# A minibinder for a glutamine amidotransferase domain

Our target is a glutamine amidotransferase domain-containing protein from Crocinitomicaceae.

Target sequence: MILIVDCGYSSIYKLEDLVDQYSDYKTVSIYDIQLEELQKINPKGAIISHAHISINETNVEKYIEKIEEVFKLEIPVLGIGVGHHLIGVCFNARPAFEPYRNELVDIGILQTEGIFDKLPYEVQLIKDNAGTISIPPGFQLLASSDFSINEAMKKHDKPIYGVQFIPEVSGNLGAVIMDNFVNISLHKSD

Starting binder: MAERVAQFIRRGMRVRDRKFARARASGSEAARRDAFLEFEDFVPLARRLVEDYLAAVERNGGDPVP

Predicted structure:
């Protein structure tokens, strides 16, 4: 089962629908995160959702506190969009400015292992963000675009991932990325 | 592999040019600082990717790596 942490995403149902293709899931609002309840859920992986806040204009301290509770589970984690920004800040990345865009963008993948397994090195994926983050200490850069250096990242020694783009609205390539994350979380091999 | 490294560098330069152009148009010191710091972060990443590629070429007997 996959935990979905809803960070205030008006289209959370799109993420839920995508995850449901590959695993049972439980959605919990980030405001309701408590470690004891997470331990009772006992998820095999967690997704930190996109949201409609700006990492550069919002005080995210409460979000960070809640995400740190998720990290205590020591399970695979994927941050999407603002979730990617929030994970970065948890690991001391610097928020940076990128103009809002909602469009298909060419993404260059530097390494095709892990969440990018079976994907080509050039793909088109939907972005729906304002802002970006630097690459935090201890993270490997996985992908970039003409608009952001950090399109995807992974913690060097743990299955903690972040993606700037939005898999749940990116069609088949987004579905492959989600399938790969679910497989990592459930320890399945294709 | 050479093509992916080259594309990464071109993309980094486009991000830099775009950010500095935006900072200049707005007159914002914060935007200039943001653009400068992001580019400073980019340079060592680009260098590492080039070094990794050259090491891979060396292991491949001096021939390009796909």

Every structure we discuss, and every rise, fall or standstill in binding, is a computed estimate rather than a measurement.

## The binder's second helix

We begin with D to S at position 34, which appears highly detrimental to predicted binding. The binder's D34 has no steady partner on the target here, and the serine mutant cannot be placed reliably, so the contacts leave this loss unexplained. The starting sequence remains our working design.

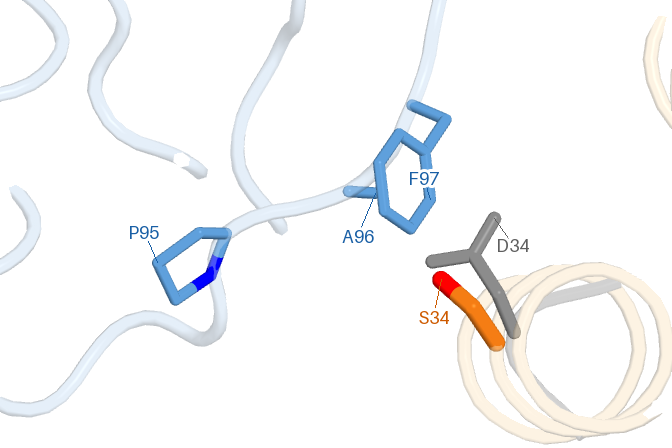
D to S at position 34, with the old side chain gray, the new one orange, and target residues P95, A96 and F97 blue. In every panel, a dashed line is a polar contact in that particular model; the discussion ignores those that don't recur across predictions.

Next, L to F at position 45. The predicted outcome is a loss of affinity. The leucine rests against the target's I135, while the mutant's position is uncertain. Both side chains are hydrophobic, so perhaps the larger, flat ring is a poor fit. We keep leucine.

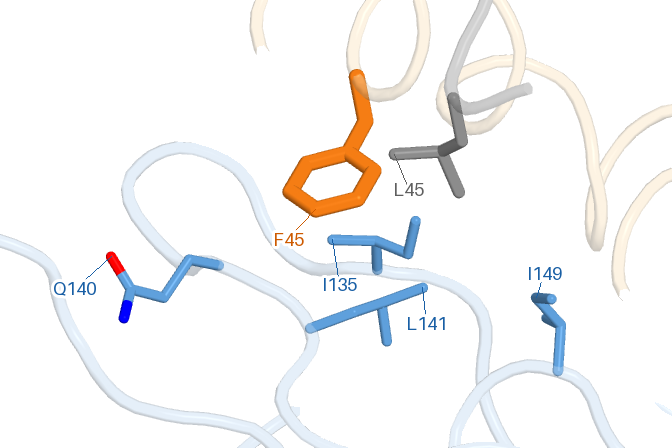
L to F at position 45, beside target I135, L141 and I149.

## The early turns of the first helix

The binder with R to Y at position 11 is predicted to outbind the working design. Arginine forms salt bridges with the target's E122 and D146 and lies against S145 and D146. Tyrosine gives up the bridges, keeps that packing and also reaches G108 and S144. A broad ring may suit these small residues, which leave the backbone accessible. Meanwhile, the binder's D34 comes against target F97. We carry Y11 forward.

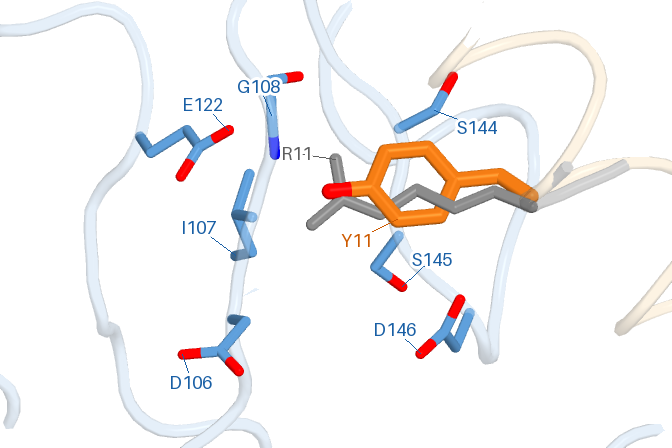
R to Y at position 11, with target G108, E122 and S144 to D146.

With Y to L at position 11, modelled binding worsens sharply. Where tyrosine covers target G108 and S144 to D146, leucine yields no dependable complex. Hydrophobicity alone seems insufficient here, and the tyrosine stays.

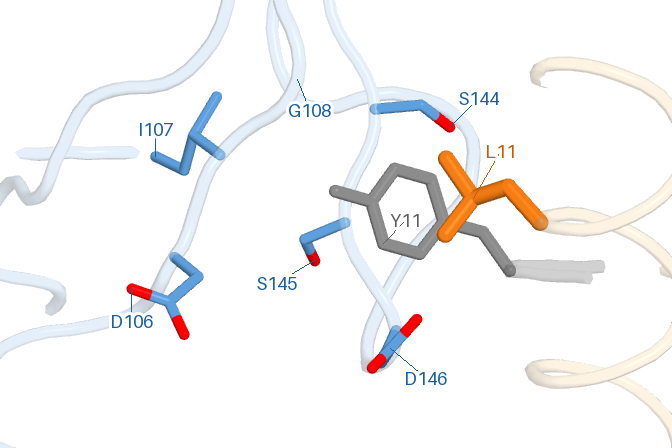
Y to L at position 11, facing target G108 and S144 to D146.

R to G at position 4 appears very damaging to computed binding. The arginine leans on the target's Y121, and with glycine we have no trustworthy arrangement to inspect. Glycine removes the side chain and also tends to loosen helices, so either effect could be responsible. We retain R4.

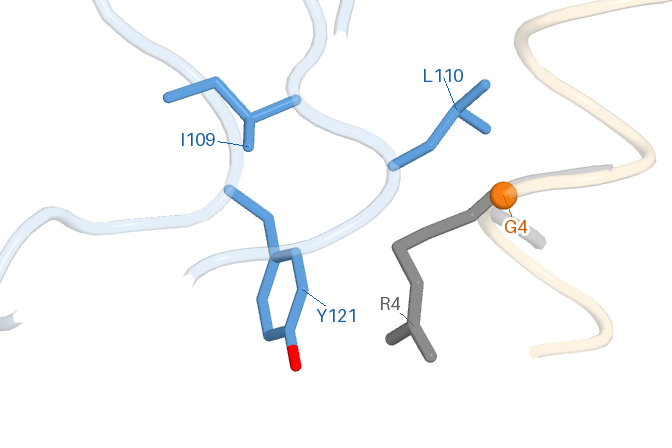
R to G at position 4, with the mutant laid onto the earlier design's pose near target I109, L110 and Y121.

## The second helix and the target's R94 loop

Now take D to V at position 34. The prediction is a large loss of affinity. In the current working design, this aspartate makes a salt bridge with target R94, touches A96 and F97, and hydrogen-bonds to the F97 backbone. The valine mutant finds no convincing placement. Its side chain can form neither polar interaction, although serine also fares badly in a design without those contacts. Aspartate may therefore contribute something more general, perhaps through its charge, and we keep it.

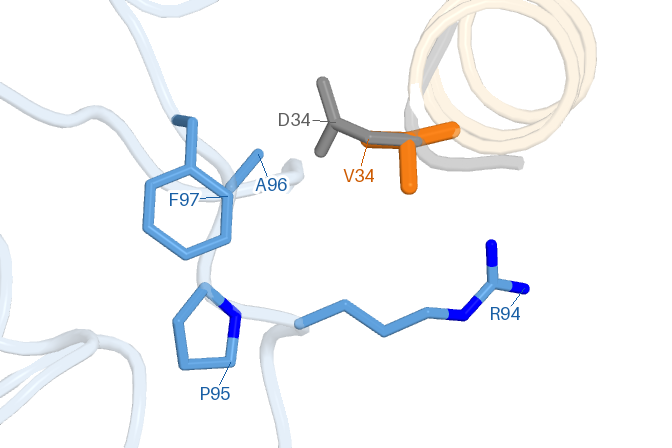
D to V at position 34, alongside target R94 to F97.

The binder with E to H at position 38 is expected to bind more tightly than the working design. Glutamate only grazes target R94, A96, T132 and I149, whereas histidine settles against I149. A largely neutral ring is plausibly a better neighbour for isoleucine than a carboxylate is. The gain comes despite losses elsewhere: binder F8 leaves target S144, binder V15 leaves I149, and binder R22 loses a salt bridge to E98. H38 joins the working design.

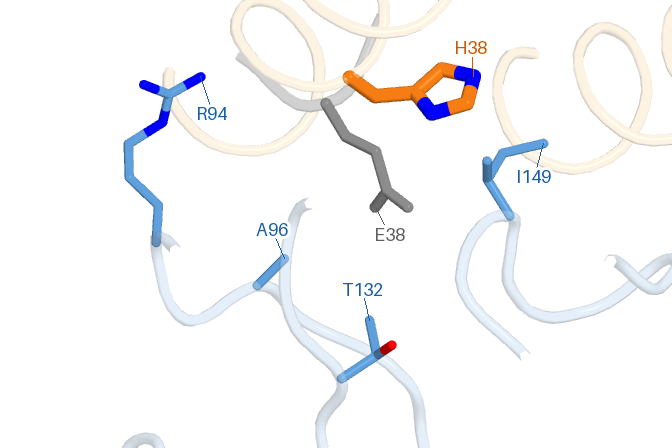
E to H at position 38, among target R94, A96, T132 and I149.

## The first helix and the target's L141 to I149 stretch

With F to T at position 8, predicted binding improves. Phenylalanine sits against the target's hydrophobic L110, L141 and I149, which threonine hardly reaches. Binder V15 gains contact with target S148, but binder Q7 and Y11 lose hydrogen bonds to E122 and the G108 backbone, respectively. Even the packing of binder H38 against I149 goes. The smaller residue might let the helices seat more comfortably, but the contacts offer no clear explanation. We carry T8 forward.

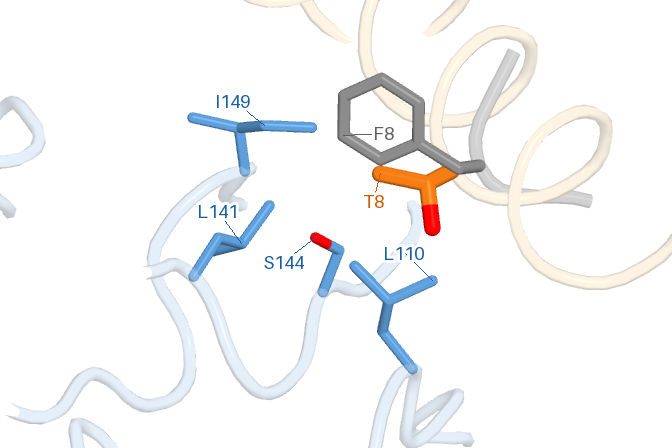
F to T at position 8, opposite target L110, L141, S144 and I149.

Y to F at position 11 appears inconsequential for modelled binding. Phenylalanine still covers target S144 to D146, though it lets go of G108. Binder Q7 regains its hydrogen bond to target E122, and binder L45 meets target L141. Set beside arginine and leucine, this suggests that the aromatic ring matters and the hydroxyl is dispensable. With no advantage either way, Y11 stays.

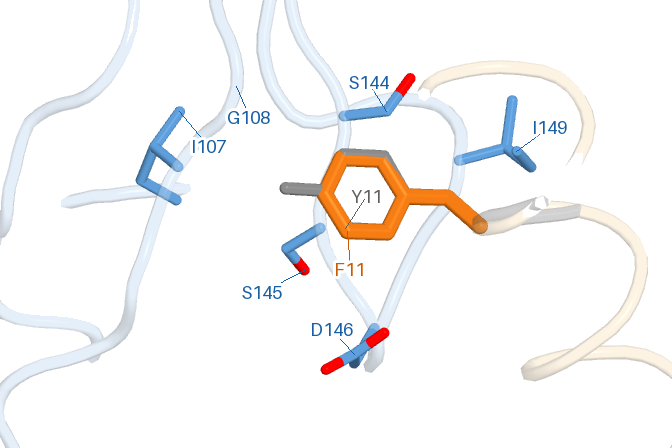
Y to F at position 11, next to target G108 and S144 to D146.

## Around the target's F97 and D146 loops

Consider K to N at position 19. The predicted outcome is a steep drop in affinity. Lysine donates a hydrogen bond to the backbone of target F97, while asparagine makes no lasting contact. Asparagine can donate hydrogen bonds too, so its shorter reach, or its lack of charge, is the likely problem. The backbone of binder L37 also loses its bond to target R94, and a new contact between binder L45 and target L141 evidently does not compensate. We keep K19.

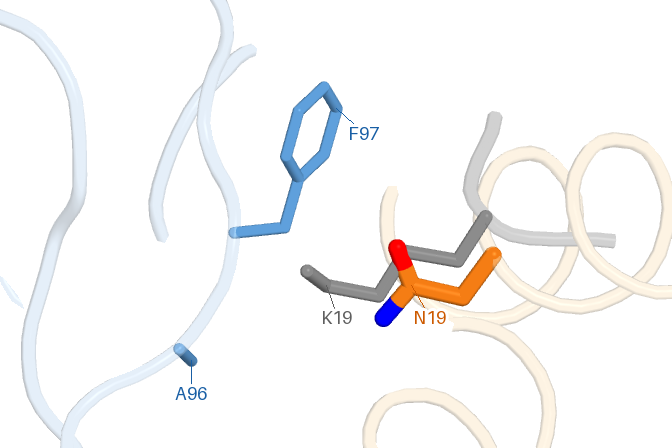
K to N at position 19, near target A96 and F97.

The binder with R to I at position 22 roughly matches the working design in predicted affinity. Arginine lies against target F97, whereas isoleucine merely brushes P99. Binder A30 now touches F97, which may make up the difference. The mutation is not carried forward.

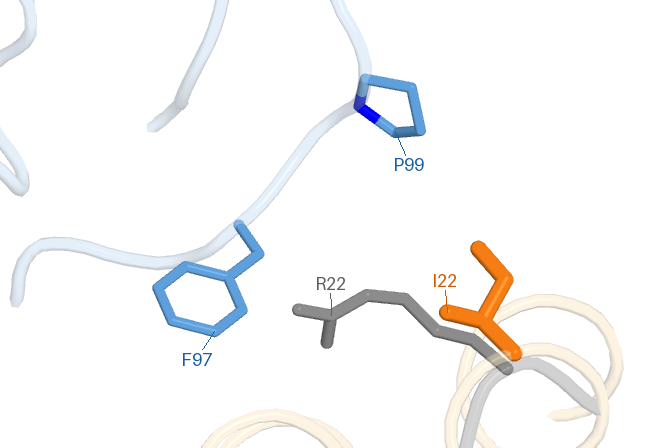
R to I at position 22, with target F97 and P99.

With R to N at position 18, computed binding holds. Arginine hydrogen-bonds to the backbone of target D146 and rests on F147. Asparagine only skims D146, while binder R14 adds packing there, possibly in compensation. Compare this with position 19, and you see that a backbone hydrogen bond alone does not tell us how much a residue matters. R18 stays.

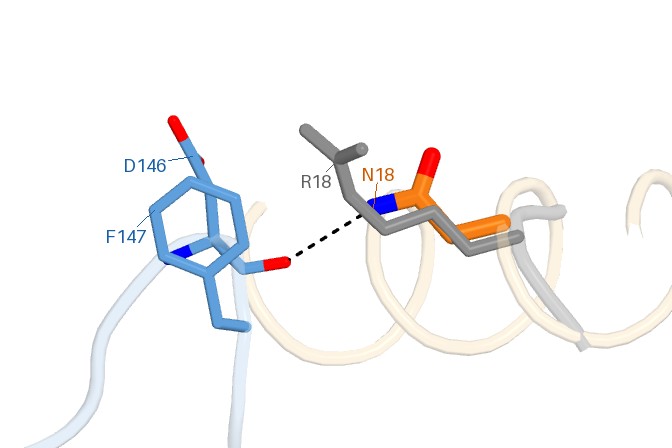
R to N at position 18, beside target D146 and F147.

L to Y at position 37 appears to make little difference to predicted binding. Both residues press against target R94. The backbone hydrogen bond to R94 disappears, while binder L45 picks up target L141. The long arginine side chain can apparently accommodate either an aliphatic or an aromatic neighbour. We stay with leucine.

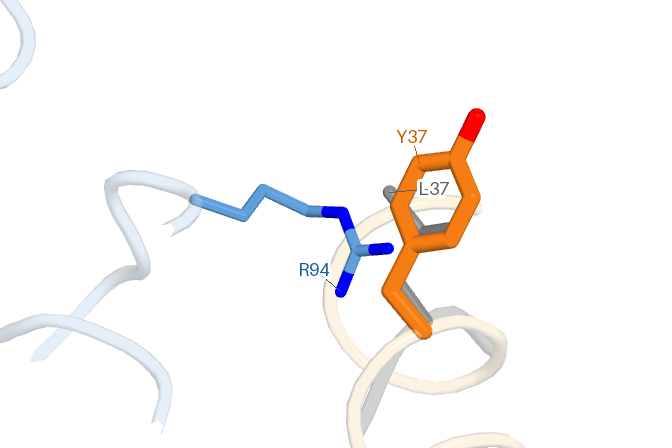
L to Y at position 37, next to target R94.

Now R to S at position 22. The prediction is essentially no change in affinity. Serine gives up the arginine's contact with target F97 and finds no stable replacement, but binder A30 again meets that ring. Even a small polar residue seems acceptable here, and the working design is unchanged.

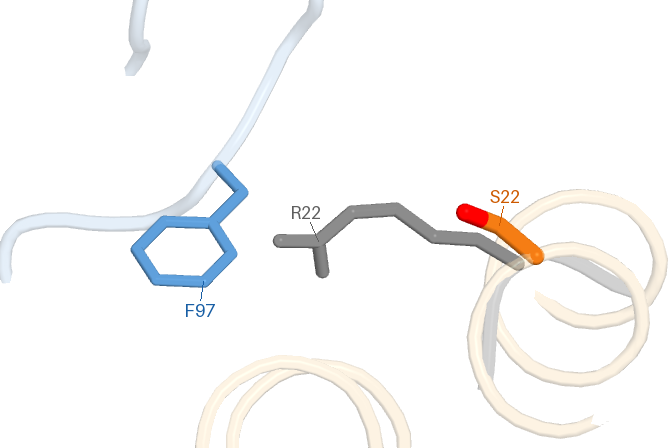
R to S at position 22, near target F97.

The binder with R to M at position 22 is predicted to perform about as well as the working design. Methionine trades target F97 for P99, and binder A30 once more contacts F97. Since branched, small polar and flexible hydrophobic side chains all do about as well as arginine, this position probably contributes little of its own. We keep R22.

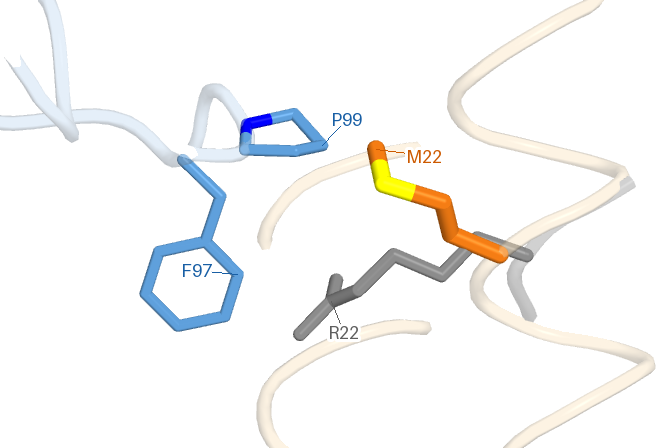
R to M at position 22, alongside target F97 and P99.

## The interface as a whole

The best design of the series combines F to T at position 8, R to Y at position 11 and E to H at position 38. Its predicted binding is far better than that of the start, and its interface is modelled with confidence.

Final binder: MAERVAQTIRYGMRVRDRKFARARASGSEAARRDAFLHFEDFVPLARRLVEDYLAAVERNGGDPVP

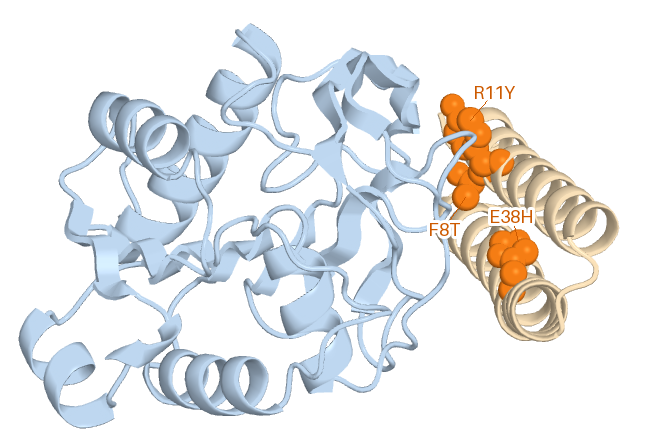
The whole final complex, with the target pale blue, the binder pale orange, and side chains that differ from the start as orange spheres.

So what does this target want? On the binder's first helix, the predictions favor an aromatic ring at position 11, lying over target S144 to D146. They also favor lysine at 19 to reach the target's F97 backbone, and arginine at 4 against target L110 and Y121. On the second helix, they favor aspartate at 34 by target F97 and leucine at 45 against target I135 and I149. Binder R14 and D41 form salt bridges to target D146 and R94, respectively, though no mutant tests them.

Threonine is preferred to phenylalanine at 8, and histidine to glutamate at 38, although neither preferred residue makes a firm contact in the final complex. Positions 18, 22 and 37 tolerate the replacements tried. The predictions argue against glycine at 4, leucine at 11, asparagine at 19, serine or valine at 34, and phenylalanine at 45.